Student: The target is an HNH endonuclease, or possibly one domain of it: MNKRKRLDDKLYKITRPKAIERDSIDGYPCCVICGAPATEVHHILPRGRGGTSELTNLACLCRYCHENLAHGVFAKETKRKLEAIIEERTKRYEEN

The starting nanobody is: QVQLVESGGGLVQAGGSLRLSCAVSGRTDSIFVQGWFRQAPGKEREFVAGIFSRGIVTYVADSAKGRFTISRDNAKNSVYLQMDSLKPEDTALYYCAAALGRRGPNPFSPRGMDYWGQGTQVTVSS

The two are predicted to dock like this:
């Protein structure tokens, strides 16, 4: 296992629960895009394209939005929107 | 059993602004997504902007990007389209629409919409 992947896996163990907490409303993780119950923690820049598990690269999504909006024909627009929203949410989350 | 009523259309000079409103009534808690669509004479109805009922992410058609903003006021059961930097090409009948569920890979497809308003005319003069 290469060292960079092992370090990112360790980071993910720390940041994944923080992303879930950041994206929760009344204790329920909600899809950042549509507000439905989230079932996935999505890497905004995919790890296969050089993305890492920093908190600002993670967003909770439902399966529908992950499959149809984060991928496919809307992928570029969705990535841009998520980056903006998650950067702002992460600032608010870390200040508290 | 959702009713949608558009308002706020009119005649405006190029470069101007206009705010469309969509009053939503009936079983509004069952709505998954709402959108604005438009149809110019001789053209197909096209997507303009969309918003999810419980989400904050919005989508805007390339032709309107940077100029139009969709928003929602849940207390008033209303959806709005703020149109800035209007061009003669924006002249069209503007429709509000809503879908109750997730239908296919494009949540903003006109074919996936369950309810439509009657439309409000926007005319942009040069």
């Amino acid at each position: 296992m290469n060292k960079r992947k092992r370090l990112d896996d360790k980071l993910y163990k720390i940041t994944r629960p923080k992303a879930i907490e950041r994206d929760s409303i009344d204790g329920y993780p909600c899809c950042v895009i549509c507000g439905a119950p989230a079932t996935e923690v999505h890497h905004i820049l995919p790890r296969g394209r050089g993305g890492t598990s920093e908190l600002t690269n993670l967003a909770c999504l439902c399966r529908y939005c992950h499959e149809n909006l984060a991928h496919g024909v809307f992928a570029k627009e969705t990535k841009r929107k998520l980056e903006a929203i998650i950067e702002e949410r992460t600032k608010r989350y870390e200040e508290n | 059993q959702v009713q949608l009523v558009e308002s706020g259309g009119g005649l405006v000079q190029a470069g101007g602004s206009l705010r469309l409103s969509c009053a939503v009534s009936g079983r509004t808690d069952s709505i998954f997504v709402q959108g604005w669509f438009r149809q110019a004479p001789g053209k197909e109805r096209e997507f303009v902007a969309g918003i999810f009922s419980r989400g904050i992410v919005t989508y805007v058609a390339d032709s309107a990007k940077g100029r139009f903003t969709i928003s929602r006021d849940n207390a008033k059961n209303s959806v709005y389209l703020q149109m800035d930097s209007l061009k003669p090409e924006d002249t069209a009948l503007y429709y509000c629409a809503a879908a109750l569920g997730r239908r296919g890979p494009n949540p903003f497809s006109p074919r996936g919409m369950d309810y439509w308003g009657q439309g409000t005319q926007v005319t942009v003069s040069s």

Where do they meet?

Tutor: On a patch of target loops, including Ile33, Cys34, Gly35 and Phe74, and helices bearing Tyr64, Leu69, Glu77, Thr78, Lys81 and Ile85. The nanobody mainly uses CDR2 and CDR3. Numbering is sequential along each chain, not by an antibody scheme. All structures and outcomes here are computed, and none is measured.

Student: The nanobody's Pro105, in CDR3, just grazes target Tyr64, Asn68 and Phe74. What does Pro105→Glu do?

Tutor: Predicted binding is essentially unchanged. Glutamate only skims Tyr64 and Asn68, so the position seems peripheral. The starting design remains the current lead.

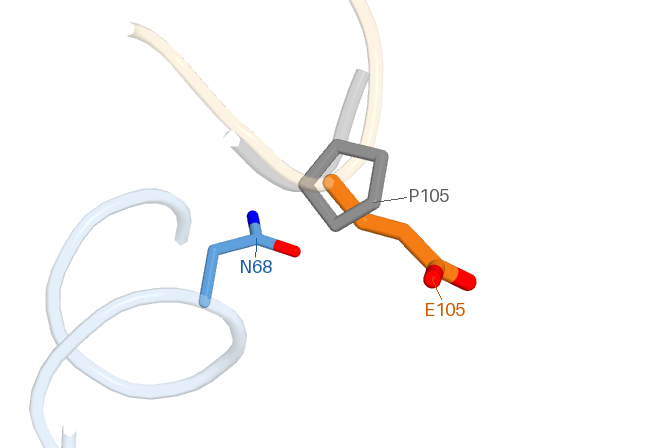
Pro105→Glu near target Asn68, with the old side chain gray, the new one orange and target residues blue. Each close-up shows one of several predicted models, with close polar atoms joined by dashes; the description keeps to bonds found in a majority of the models.

Student: Gly55 in CDR2 lightly brushes target Ile33, Cys34 and Gly35. What about Gly55→Phe?

Tutor: That design ranks lower. The ring lies against target Ile25, Cys30, Cys31, Val32 and Gly35, and binder Arg54 gains a hydrogen bond to the Gly35 backbone. However, binder Ile56 leaves target Ile85, and binder Val57 leaves target Lys81. Here the exchange apparently doesn't pay.

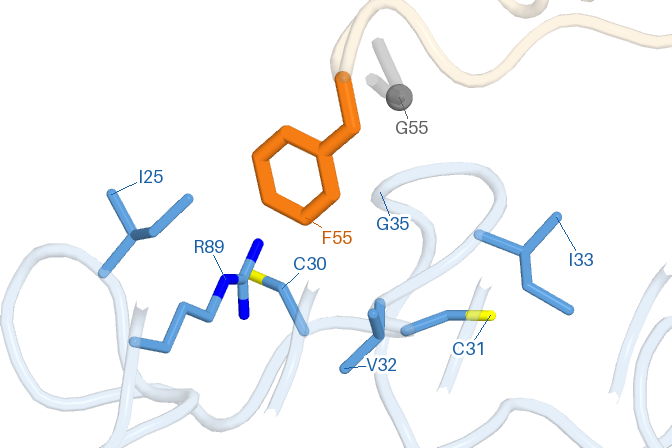
Gly55→Phe with target Ile25, Cys30, Cys31, Val32 and Gly35.

Student: And Tyr59→Asp + Pro107→Trp? Tyr59 in CDR2 rests on target Leu69, Phe74 and Glu77 and hydrogen-bonds to Thr78. Pro107 in CDR3 sits against target Tyr64 and Leu69.

Tutor: It ranks far lower, and no reliable complex emerges. Aspartate would put a negative charge near Glu77, and tryptophan may crowd proline's space, but either or both could be responsible.

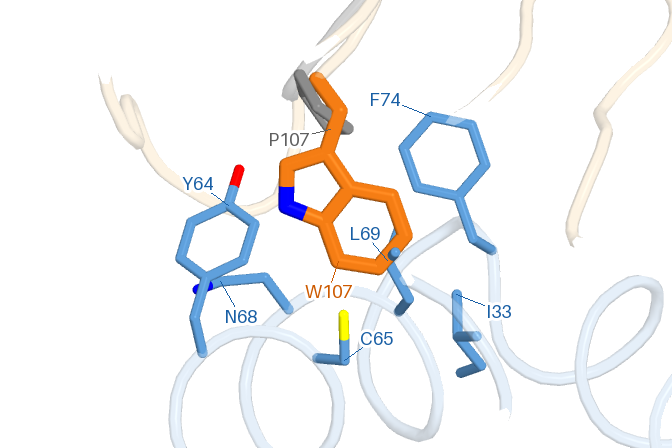
Pro107→Trp, laid onto the earlier design's pose, near target Tyr64, Asn68, Leu69 and Phe74.

Student: Binder Val57 touches target Ile33, Lys81 and Ile85. How does Val57→Ile + Tyr59→Trp fare?

Tutor: About level with the current lead, which stays. Isoleucine keeps valine's partners. Tryptophan lies along target Glu77, Thr78 and Lys81, giving up Leu69, Phe74 and the hydrogen bond. Its broad ring may make up for those losses.

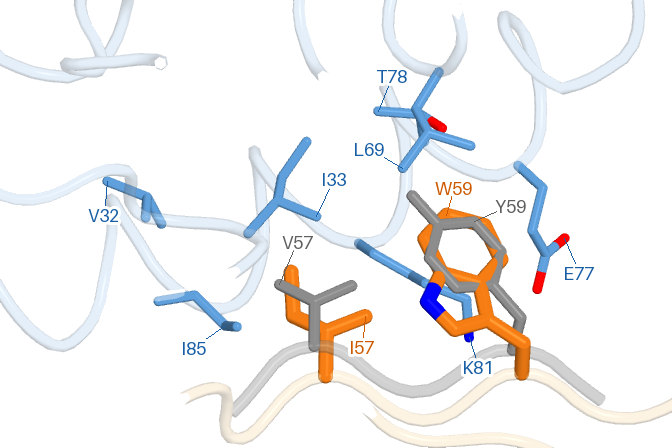
Val57→Ile + Tyr59→Trp among target Ile33, Leu69, Glu77, Thr78, Lys81 and Ile85.

Student: Arg102 in CDR3 leans on target Tyr64. What happens with Gly55→Phe + Arg102→Leu?

Tutor: Predicted affinity increases, and this becomes the current lead. Leu102 reaches target Cys34 as well as Tyr64. Phe55 makes much the same exchange of contacts as before, and the backbone of binder Val60 now hydrogen-bonds to target Glu77. Since Phe55 alone ranks lower, leucine makes the difference in this pairing, probably because a compact nonpolar side chain suits that cysteine and aromatic ring.

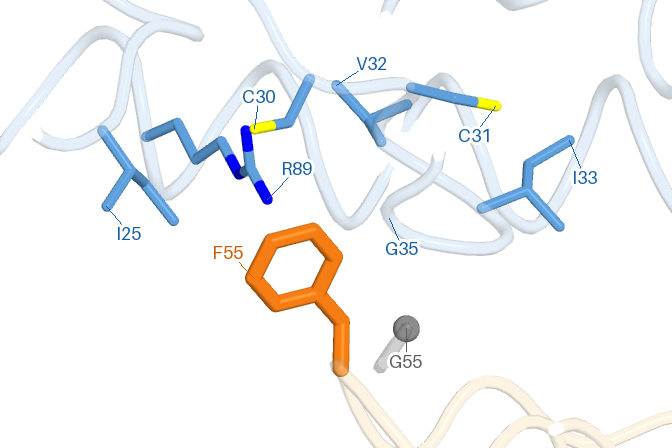
Gly55→Phe with target Ile25, Cys30, Val32 and Gly35.

Student: Binder Pro107 still meets target Tyr64 and Leu69, while its neighbor Phe108 meets target Phe74. What of Pro107→Gly + Phe108→Tyr?

Tutor: The design drops far down the ranking, with no trustworthy placement on the target. Glycine could loosen the loop, and tyrosine's hydroxyl might sit poorly on a nonpolar surface. Their effects can't be separated.

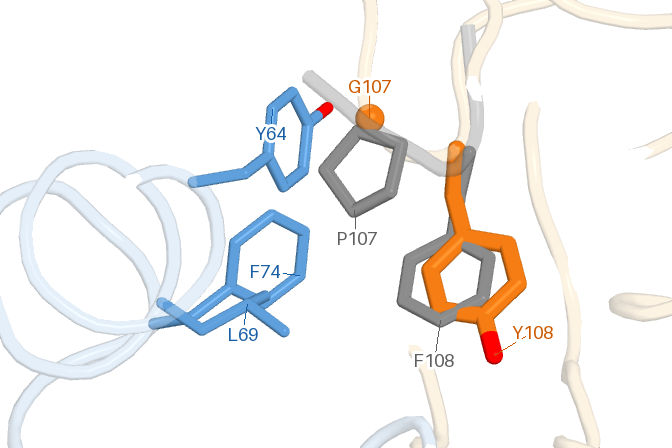
Pro107→Gly + Phe108→Tyr, laid onto the earlier design's pose, beside target Tyr64, Leu69 and Phe74.

Student: Consider Phe32→Arg + Val57→Trp + Thr58→Asp + Asn106→Met. In the current lead, Phe32 of CDR1 touches target Cys34, Val57 touches Ile33 and Ile85, Thr58's backbone hydrogen-bonds to Lys81, and Asn106 touches Phe74.

Tutor: Predicted binding is much weaker. Trp57 does pack widely and hydrogen-bond to the backbone of target Val32, and Asp58 adds a salt bridge with target Lys81. But Arg32 hardly reaches the target, Met106 leaves Phe74, and the backbone hydrogen bonds from binder Val60 to target Glu77 and binder Gly104 to target Tyr64 disappear. Attractive local gains may come at the expense of the overall fit.

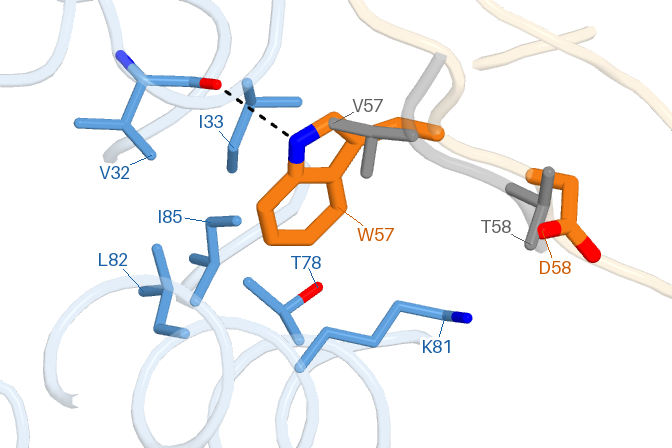
Val57→Trp + Thr58→Asp near target Val32, Ile33, Lys81, Leu82 and Ile85.

Student: How about Phe32→Tyr + Leu102→Ile + Pro105→Arg + Phe108→Tyr? On the target, Phe32 and Leu102 share Cys34, Leu102 also meets Tyr64, Pro105 skims Tyr64 and Asn68, and Phe108 meets Phe74.

Tutor: It ranks far lower, and its binding mode is uncertain. Added hydroxyls and altered branching could disturb the nonpolar contacts. Tyr108 again appears in a poorly ranked design, though never on its own.

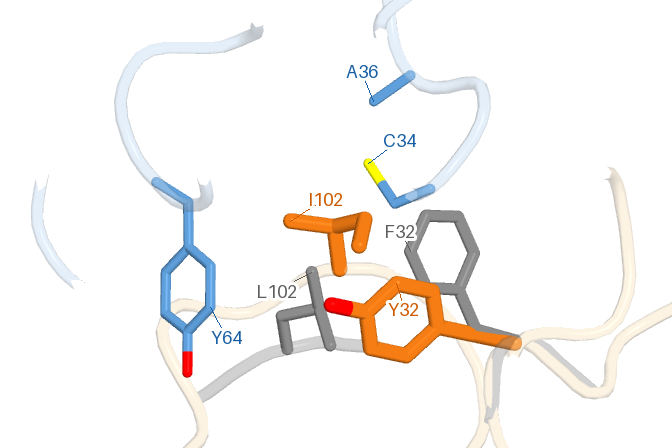
Leu102→Ile + Phe32→Tyr, laid onto the earlier design's pose, near target Cys34, Ala36 and Tyr64.

Student: What does Val57→Ile do alone, given that valine touches target Ile33 and Ile85?

Tutor: Predicted affinity decreases sharply. Isoleucine keeps both partners and adds target Val32, yet binder Arg54 loses its hydrogen bond to target Gly35, and binder Leu102 slips off target Cys34. The extra bulk may shift this particular design. Since the same mutation appears alongside Trp59 with no net cost, context seems to matter.

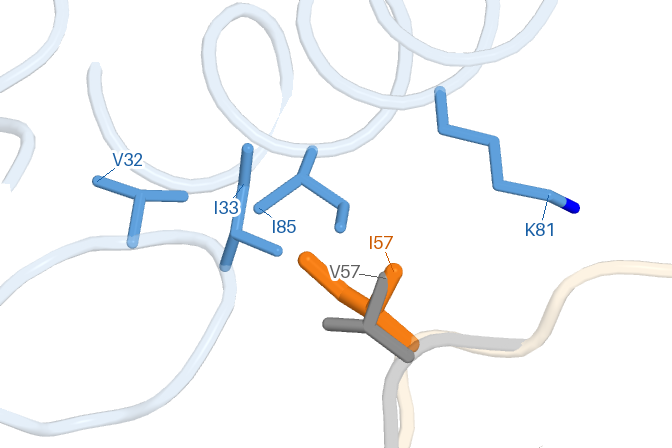
Val57→Ile with target Val32, Ile33, Lys81 and Ile85.

Student: And Asn106→Ser, where the binder's asparagine lies against target Phe74?

Tutor: The ranking hardly moves, and the current lead stays. Ser106 leaves Phe74 and makes a backbone hydrogen bond with target Tyr64, as does binder Arg103. Framework Phe47 takes up contact with Phe74, so the changes may balance.

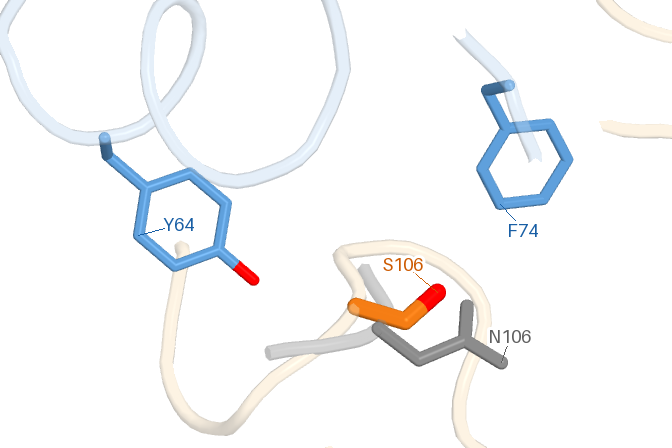
Asn106→Ser beside target Tyr64 and Phe74.

Student: Take Val33→Met + Val57→Ile + Asn106→Ser + Pro107→Ala. The binder's Val33, in CDR1, has no lasting target contact. Val57 meets target Ile33 and Ile85, Asn106 meets Phe74, and Pro107 meets Tyr64 and Leu69.

Tutor: The modelled interaction gets stronger, and all these mutations pass into the current lead. Met33 makes no lasting contact either, Ile57 holds only target Ile33, and Ser106 grazes target Tyr64 and Asn68. Ala107 settles against target Asn68 and Phe74, and binder Phe47 joins it on Phe74. Binder Phe108 gains target Leu69 and a backbone hydrogen bond to Tyr64, although the hydrogen bonds of binder Arg54, Val60 and Gly104 go.

Student: Which mutation deserves the credit?

Tutor: None is isolated as the cause. Alone, Ile57 ranks far lower and Ser106 is neutral. A reseated CDR3 is a plausible explanation, but it belongs to the combination.

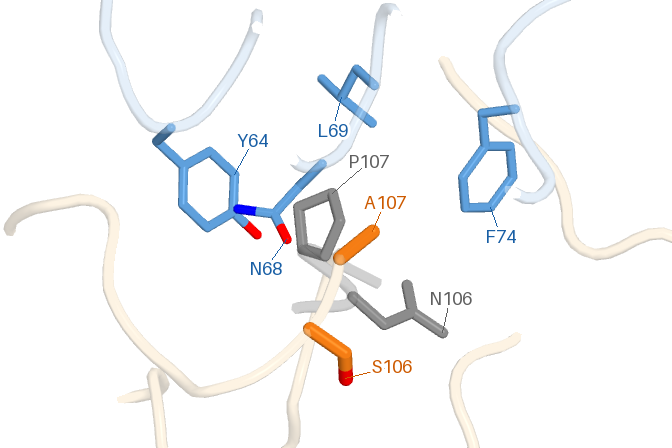
Pro107→Ala + Asn106→Ser among target Tyr64, Asn68, Leu69 and Phe74.

Student: What about Phe52→His + Tyr59→Leu + Leu102→Ile + Phe108→Asn? Phe52 in CDR2 covers target Ile33, Cys34 and Leu69. Tyr59 spans target Leu69, Phe74, Glu77, Thr78 and Lys81. Leu102 meets Cys34 and Tyr64, and Phe108 meets Tyr64, Leu69 and Phe74.

Tutor: That ranks far below the current lead, with no dependable pose. Large rings give way to smaller or more polar groups, which probably strips away much of the nonpolar packing. No single mutation can be blamed.

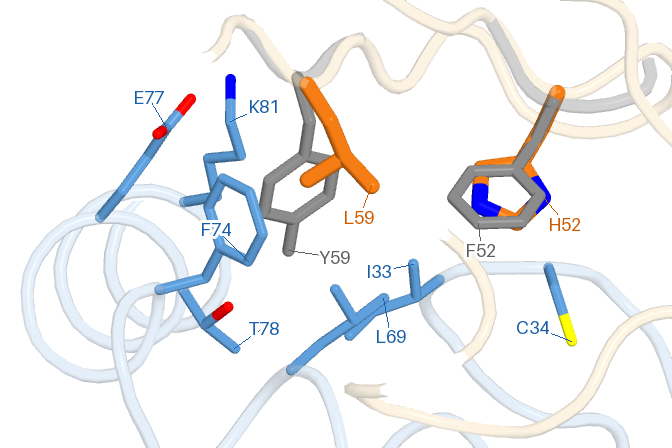
Tyr59→Leu + Phe52→His, laid onto the earlier design's pose, near target Ile33, Cys34, Leu69, Phe74 and Thr78.

Student: Ile56 in CDR2 now has no persistent contact with the target. What comes of Ile56→Gly?

Tutor: Predicted binding is stronger, making this the current lead. Glycine has no persistent contact either, so the contacts don't explain it. Its backbone freedom might ease the loop beside binder Phe55.

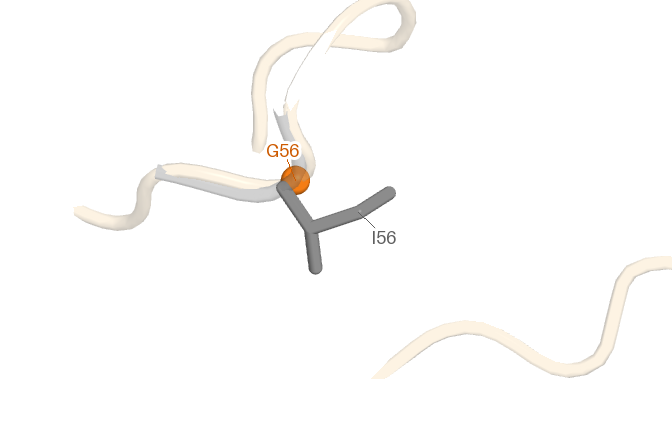
Ile56→Gly, with no target residue close enough to be drawn.

Student: And Thr58→Ser + Leu102→Gln + Ser106→Ala + Phe108→Ile? Thr58's backbone bonds to target Lys81, Leu102 touches Cys34 and Tyr64, and Ser106 skims Tyr64 and Asn68. Phe108 rests on Leu69 and Phe74, with its backbone bonded to Tyr64.

Tutor: The modelled interaction gets weaker. Ser58 keeps its bond and binder Ile57 regains target Ile85, but Gln102 loses Cys34, Ala106 drifts out of contact, and Ile108 loses the Tyr64 bond. Binder Ala107 also leaves target Phe74. Losses around CDR3 are the likely cause, though individual shares are unclear.

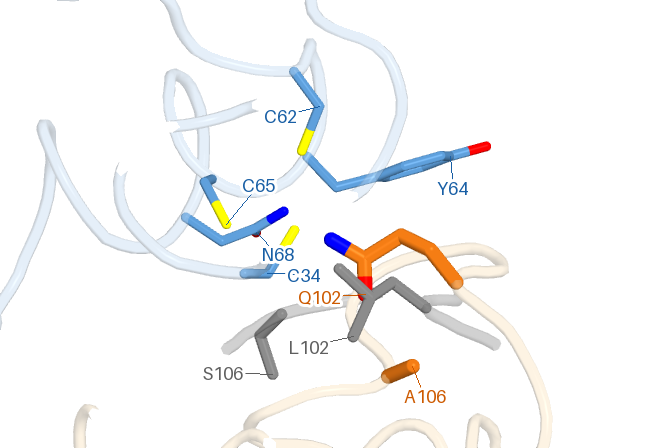
Leu102→Gln + Ser106→Ala near target Cys34, Tyr64 and Asn68.

Student: The binder's Pro105 now only brushes target Asn68. How does Pro105→Glu fare in this setting?

Tutor: Predicted affinity stays about the same, and the current lead is kept. Glutamate likewise brushes Asn68, while binder Phe55 picks up target Cys34. The charge seems to find no partner.

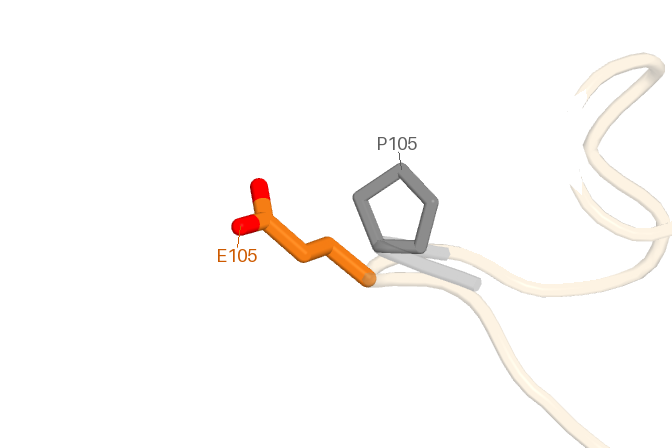
Pro105→Glu, with no target residue close enough to be drawn.

Student: What about Phe108→Ile alone, replacing the ring on target Leu69 and Phe74?

Tutor: Predicted binding is far weaker. Isoleucine still touches both, but the backbone hydrogen bond to target Tyr64 goes, and binder Ala107 loses target Asn68 and Phe74. A new backbone bond from binder Pro105 to Asn68 doesn't compensate. Phenylalanine's shape probably helps position the loop. Why the previous design suffers less with the same mutation is unclear.

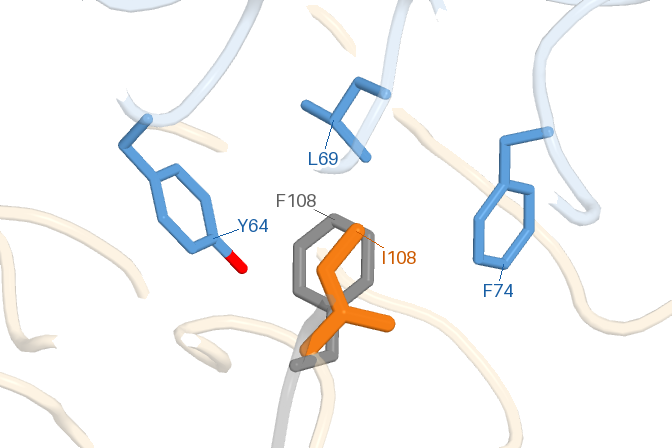
Phe108→Ile with target Tyr64, Leu69 and Phe74.

Student: Which design comes out best overall?

Tutor: The one carrying Val33→Met + Gly55→Phe + Ile56→Gly + Val57→Ile + Arg102→Leu + Asn106→Ser + Pro107→Ala. It ranks far above the start, and its interface is predicted with confidence: QVQLVESGGGLVQAGGSLRLSCAVSGRTDSIFMQGWFRQAPGKEREFVAGIFSRFGITYVADSAKGRFTISRDNAKNSVYLQMDSLKPEDTALYYCAAALGLRGPSAFSPRGMDYWGQGTQVTVSS

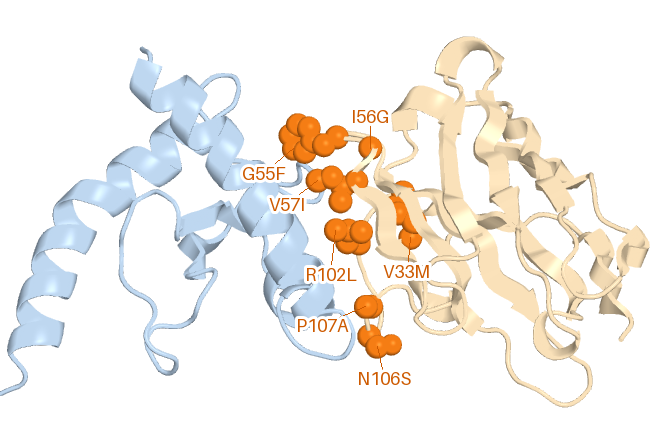
The final complex, with the target pale blue, the binder pale orange and side chains that differ from the start as orange spheres.

Student: So what does this target want from a binder?

Tutor: The predictions favor nonpolar coverage of its cysteine-rich loop and the nearby Tyr64, Leu69 and Phe74. The best design covers the loop with binder Phe32, Phe52, Phe55 and Ile57, and bridges target Cys34 and Tyr64 with Leu102. Around target Phe74 it places Phe47, a small Ala107, and Phe108, whose replacement by isoleucine is costly. Binder position 59 appears to suit a large aromatic, with tyrosine also hydrogen-bonding to target Thr78. Polar support comes from binder Thr58's backbone at target Lys81 and framework Lys65's salt bridge with target Glu77.

Away from those contacts, glycine is favored at binder position 56, while 105 tolerates glutamate and 106 serine. The predictions argue against replacing Phe108 or swapping the central nonpolar residues for charged or polar ones, though most such swaps appear only in combinations. They also argue against judging Phe55 or Ile57 in isolation, since each ranks lower alone yet belongs to the best design.